The target is an HTH hxlR-type domain-containing protein.

Target sequence: MTETAEWVDEHGRIAFDVFARACTSRATLEHVTGRWGILALTALRDGSLRFNALRRRVDGVSEKMLAQTLHALERDGFVHREAQATIPPRVDYTLTPLGEQTAAKLFDLIQFVEGAMPEVVAAQERYDRAKAE

Starting minibinder sequence: SSDEEDLLDYFRAVIADFSVENDAEEDPGFPEDAYQFFREKYPEDFERYGDAFRRNVPELAREFLRGDQ

Folding the sequences together gives this model.
Amino acid sequence: MTETAEWVDEHGRIAFDVFARACTSRATLEHVTGRWGILALTALRDGSLRFNALRRRVDGVSEKMLAQTLHALERDGFVHREAQATIPPRVDYTLTPLGEQTAAKLFDLIQFVEGAMPEVVAAQERYDRAKAE
Amino acid sequence: SSDEEDLLDYFRAVIADFSVENDAEEDPGFPEDAYQFFREKYPEDFERYGDAFRRNVPELAREFLRGDQ
């Protein structure tokens, strides 16, 4: 894979373009909008959670995929992992300030989709009926 | 109980850490390599919980490798 192509915008700053496959912003976008990333970030909006609590909230995720998801989000700076010296010991995952902002936007998208579901269901029924005939 | 559940959840987080630093799915020495990782990375916790981790890691490793839906 060739190095990500970046260019300088009209203000002399490095520009990012999610439509460029090799751009690093594309990978970050994929982390936060992927099947598990959007759900993990949204689940953390109300406070820190432990690993297994997150797994239970994100229905269907495997432990391996959750581990990979949290690692990517931590590396990107959206999630903070805090190991606590309690008895027994404990690890908590928390949104960073950047993660909070990101999760809020993702939550808005989720709510929009949920609110649109009557229209979506009607469209699905029309499509399915046309296919059955 | 809650203490046992908390300890198992901590062990799941340790296995998650191991998997991030190693490819657990491709590691023929997993779960034994996760035990060695626990000893090296968290030596104070290992002193107290190493035996409990060793007893539980075979089942926790199987759960960890289960696929998504």

All structures and outcomes here come from computed predictions of the interface, not from measurements.

## Mutant 1: D3F

The binder's Asp3, in helix 1, only grazes target Pro88. What is the predicted effect of D3F on binding?

Result: Positive. Phe3 rests against target Ile87 and Pro88, a nonpolar stretch of loop that probably suits a ring better than a carboxylate. This mutant replaces the starting design as the baseline.

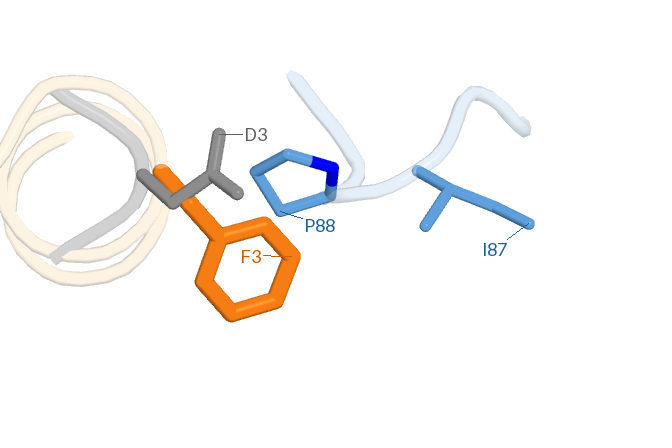
D3F beside target Ile87 and Pro88, with the old side chain gray, the new one orange and target residues blue. These views use one predicted model apiece and draw its polar contacts as dashes; the description keeps to bonds found in a majority of the models.

## Mutant 2: F64I

Phe64, in binder helix 3, lies against target Glu63, Lys64 and Ala67. Does F64I make the modelled association less stable?

Result: Yes, far less stable. Ile64 reaches only target Glu63, suggesting that a shorter, branched side chain cannot cover the same surface. Phe64 stays.

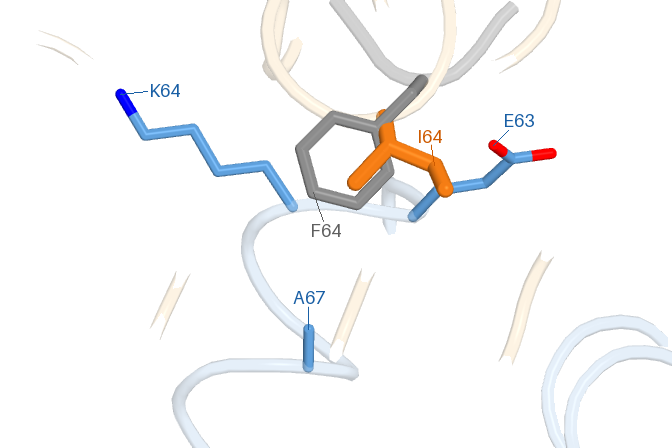
F64I with target Glu63, Lys64 and Ala67.

## Mutant 3: A13D

Ala13, in binder helix 1, touches target Val91. Is predicted binding better after A13D, or not?

Result: Better, yes. Asp13 contacts target Phe51, Val91 and Tyr93, forms a salt bridge with Arg81 and hydrogen-bonds to Tyr93. It likely satisfies polar partners that alanine cannot. A13D joins D3F in the baseline.

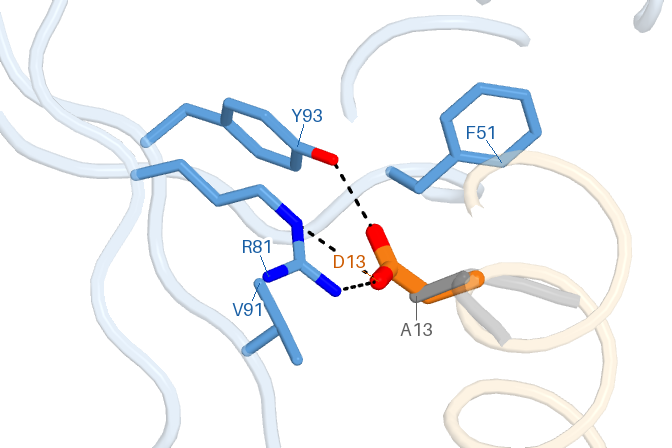
A13D with target Phe51, Arg81, Val91 and Tyr93.

## Mutant 4: D13E

The binder's new Asp13 sits among target Phe51, Arg81, Val91 and Tyr93. What effect is lengthening it with D13E expected to have on binding?

Result: Negative. Glu13 keeps the salt bridge and hydrogen bond but leaves Phe51, and binder Tyr10 loses touch with target Arg90 and Val91. The extra methylene may disturb a close fit, so the baseline keeps Asp13.

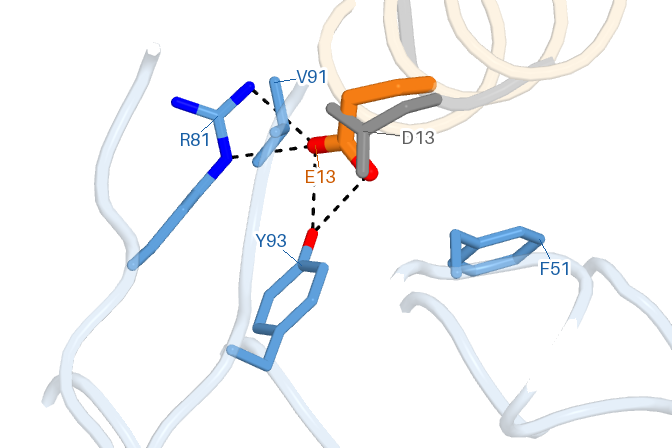
D13E with target Phe51, Arg81, Val91 and Tyr93.

## Mutant 5: L7F

Leu7, in binder helix 1, leans on target Pro88. Does L7F make the predicted association less stable?

Result: Yes, much less stable. Phe7 touches target Pro89 as well as Pro88, so the contacts do not explain the drop. The ring may be too bulky here. Leu7 stays.

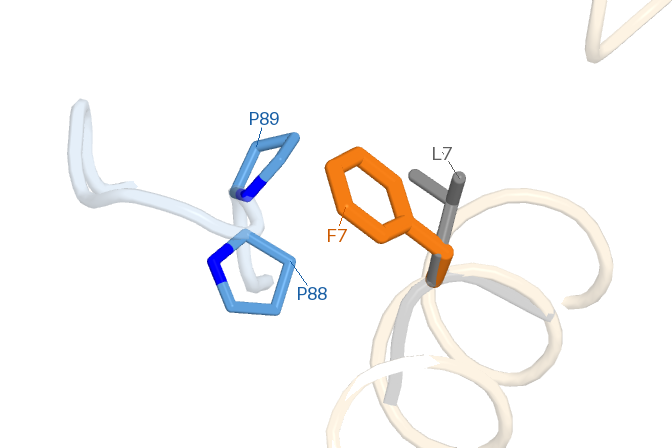
L7F with target Pro88 and Pro89.

## Mutant 6: R12I

Arg12, in binder helix 1, contacts target Asn52. Is modelled binding better after R12I, or not?

Result: Not better; about the same. Ile12 touches target Phe51 and Asn52, which suggests that a positive charge is dispensable here. The baseline retains Arg12.

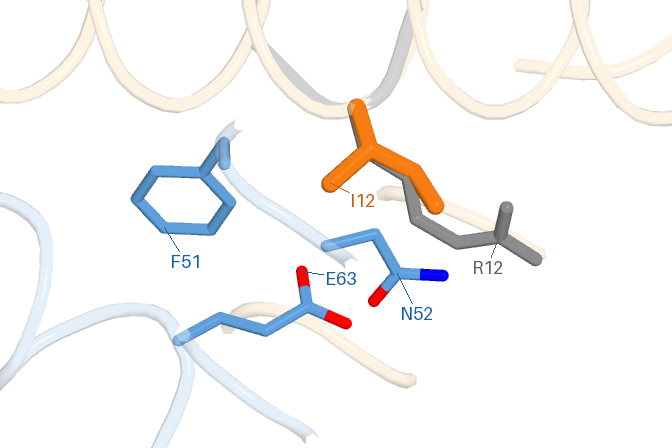
R12I with target Phe51, Asn52 and Glu63.

## Mutant 7: D9N

Asp9, in binder helix 1, forms a salt bridge with target Arg50 and both touches and hydrogen-bonds to Asn52. What is the computed effect of D9N on binding?

Result: Strongly negative. Asn9 keeps only the hydrogen bond. Because the amide is nearly the same size as the acid, the lost charge pairing is the likely cause. Asp9 stays.

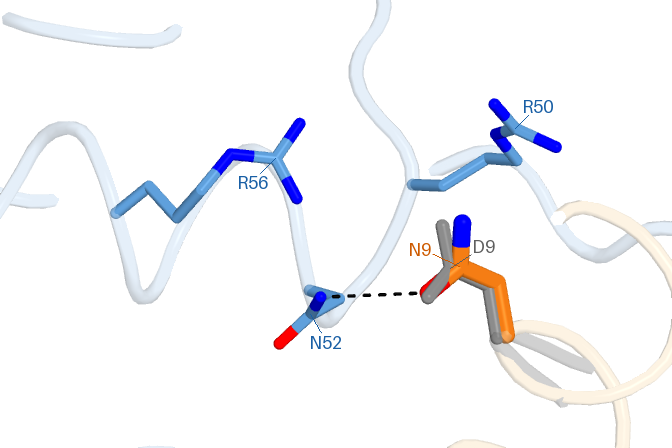
D9N with target Arg50, Asn52 and Arg56.

## Mutant 8: E4D

Glu4, in binder helix 1, has no lasting contact with the target. Does E4D make the modelled association less stable?

Result: No, stability is about the same. Asp4 also finds no partner, so the shorter side chain presumably matters little. The mutation is not kept.

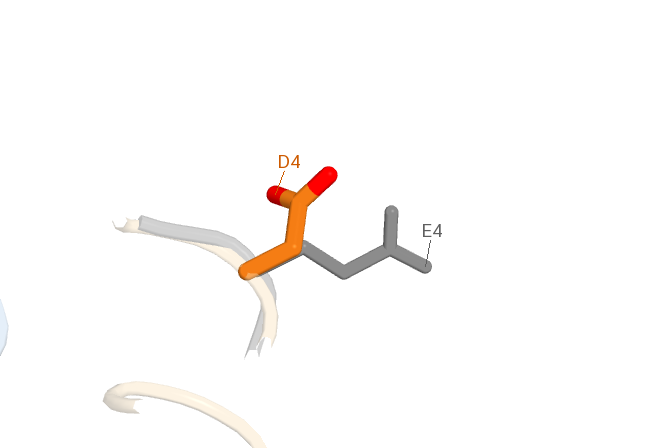
E4D, with no target residue near enough to be drawn.

## Mutant 9: F64M

In the current baseline, binder Phe64 meets target Glu63 and Lys64. Is binding predicted to be better after F64M, or not?

Result: No, it is worse. Met64 holds on to target Glu63 alone. A flexible chain, though hydrophobic, seems a poor substitute for a flat ring. Phe64 remains.

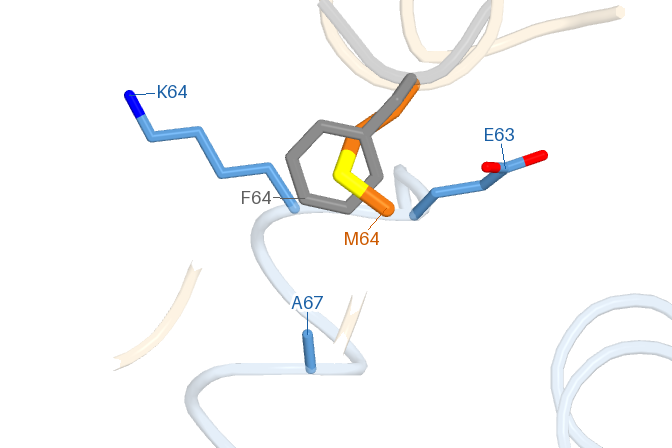
F64M with target Glu63, Lys64 and Ala67.

## Mutant 10: V20F

Val20, in binder helix 1, nestles against Ala67 and His71 on a target helix. What is the predicted effect of V20F on binding?

Result: Negative. Phe20 keeps His71 but loses Ala67, perhaps because the ring cannot settle where compact valine fits. Val20 stays.

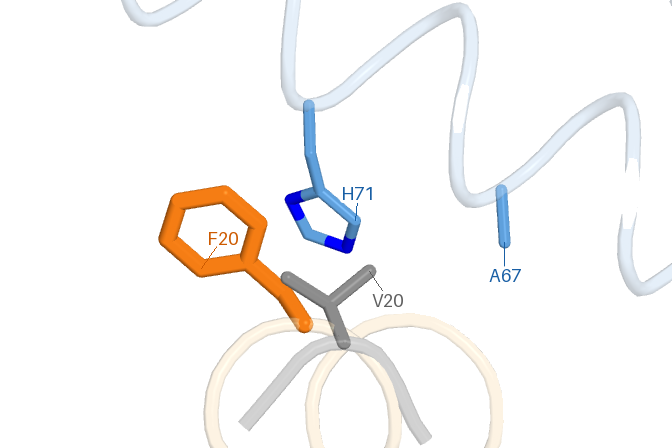
V20F with target Ala67 and His71.

## Mutant 11: F64V

Binder Phe64 still rests on target Glu63 and Lys64. Does F64V make the computed association less stable?

Result: Yes, it becomes less stable. Val64 touches target Glu63, and its backbone hydrogen-bonds to that of target Lys64. This apparently fails to make up for the ring's lost surface, and the baseline is unchanged.

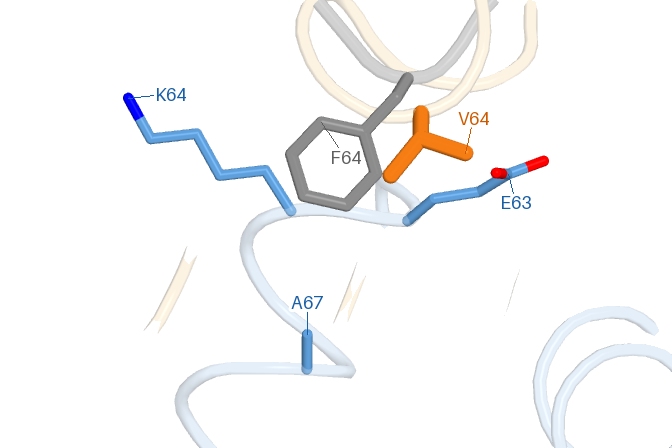
F64V with target Glu63, Lys64 and Ala67.

## Mutant 12: D17Q

Asp17, in binder helix 1, lies against target Arg81 and forms a salt bridge with it. Is predicted binding better after D17Q, or not?

Result: Better, yes. Gln17 still touches Arg81 but trades the salt bridge for a hydrogen bond to target Tyr93. Binder Asp13 already pairs with Arg81, so a neutral neighbor may serve better than another acid. D17Q enters the baseline.

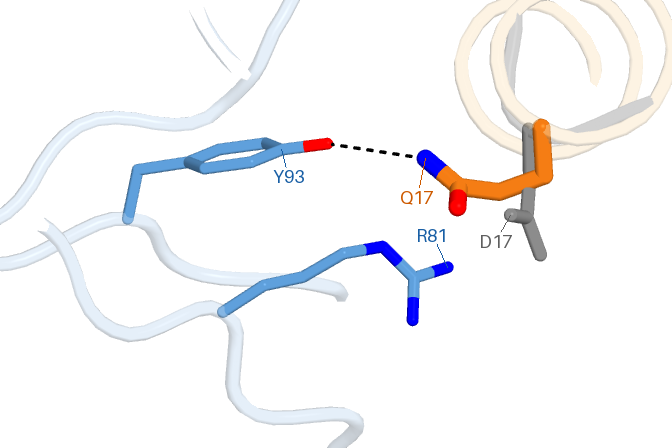
D17Q with target Arg81 and Tyr93.

## Mutant 13: F64G

In this baseline, binder Phe64 spans target Glu63, Lys64 and Ala67. What is the modelled effect of F64G on binding?

Result: Negative. Gly64 makes only a hydrogen bond between its backbone and that of target Glu63. Removing the side chain probably leaves the patch uncovered, and glycine may also loosen the helix. Phe64 stays.

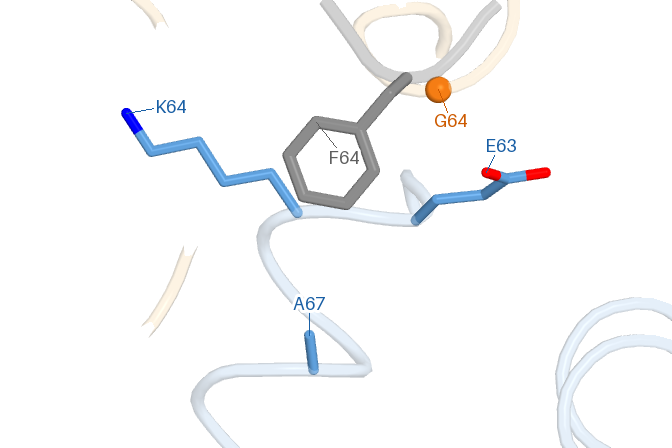
F64G with target Glu63, Lys64 and Ala67.

## Mutant 14: D6N

Asp6, in binder helix 1, forms a salt bridge with target Arg50 and touches Pro88. Does D6N make the predicted association less stable?

Result: No, stability is about the same. Asn6 hydrogen-bonds to Arg50 and still meets Pro88. Charge seems to matter less here than at binder position 9. The baseline keeps Asp6.

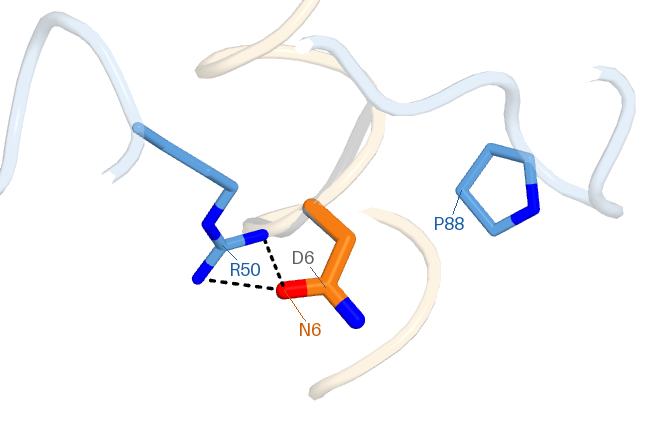
D6N with target Arg50 and Pro88.

## Mutant 15: E25I

Glu25, in a binder loop, lies along target Lys64 in a salt bridge. Is computed binding better after E25I, or not?

Result: Not better; essentially unchanged. Ile25 has no persistent target contact, suggesting that this salt bridge contributes little. Glu25 is retained.

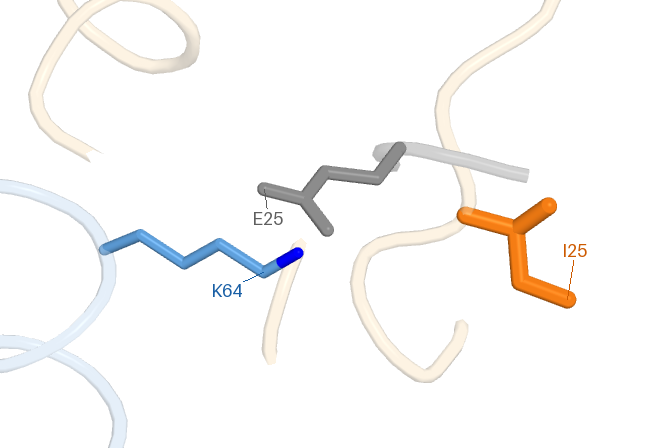
E25I with target Lys64.

## Mutant 16: D45E

Asp45, in binder helix 3, touches target Pro89. What is the expected effect of D45E on binding?

Result: Neutral. Glu45 makes the same contact, so the site appears to accept either length of acid. Asp45 stays.

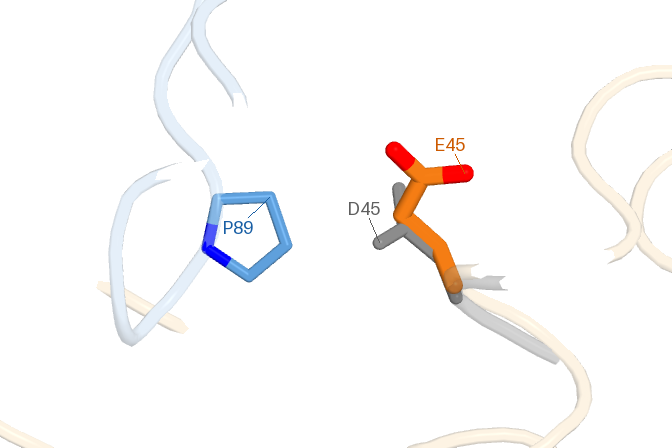
D45E with target Pro89.

## Mutant 17: F64Y

Binder Phe64 covers target Glu63, Lys64 and Ala67. Does adding a hydroxyl through F64Y make the modelled association less stable?

Result: Yes, it becomes less stable. Tyr64 keeps target Glu63 and Lys64 but loses Ala67. The hydroxyl may shift the ring or be costly to bury, so aromatic character alone seems insufficient. Phe64 remains.

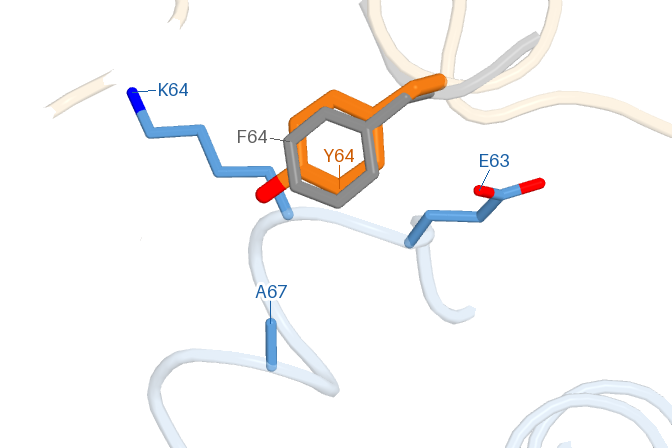
F64Y with target Glu63, Lys64 and Ala67.

## Mutant 18: D27G

Asp27, in a binder loop, has no regular partner on the target. Is predicted binding better after D27G, or not?

Result: Better, yes. Gly27 has no such partner either, but binder Glu26 takes over from Glu25 in touching target Lys64 and forming a salt bridge with it. Glycine may let the loop adopt a more favorable shape, though the contacts alone do not establish why. D27G is carried forward.

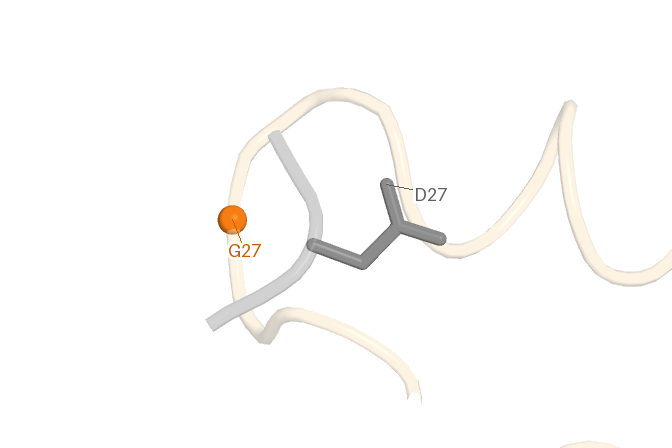
D27G, with the old binder laid onto the new pose and no target residue near enough to be drawn.

## What the predictions favor

The best-ranked design is D3F+A13D+D17Q+D27G. It ranks far above the start, and its interface is predicted with confidence.

Final sequence: SSFEEDLLDYFRDVIAQFSVENDAEEGPGFPEDAYQFFREKYPEDFERYGDAFRRNVPELAREFLRGDQ

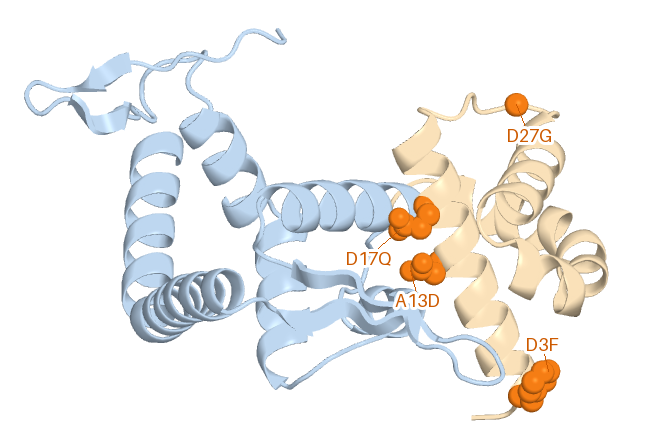
The whole final complex, with the target pale blue, the binder pale orange and side chains that differ from the start as orange spheres.

Binder helix 1 carries most of the modelled interface. Along the target loop from Ile87 to Pro89, the predictions favor Phe3 and Leu7, with the unvaried Tyr10 alongside. They favor an acid at binder position 9 for target Arg50, and a short acid at 13 with a neutral amide at 17 for target Arg81 and Tyr93. Against the target helix from Glu63 to His71, they prefer compact Val20 and the plain ring of Phe64, while glycine suits binder loop position 27.

Binder positions 4, 6, 12, 25 and 45 each tolerate the one substitution tried. The changes to avoid, by these predictions, are bulky phenylalanine at 7 or 20, loss of the charge at 9, a longer acid at 13, and replacing Phe64 with a smaller, more flexible or hydroxyl-bearing residue.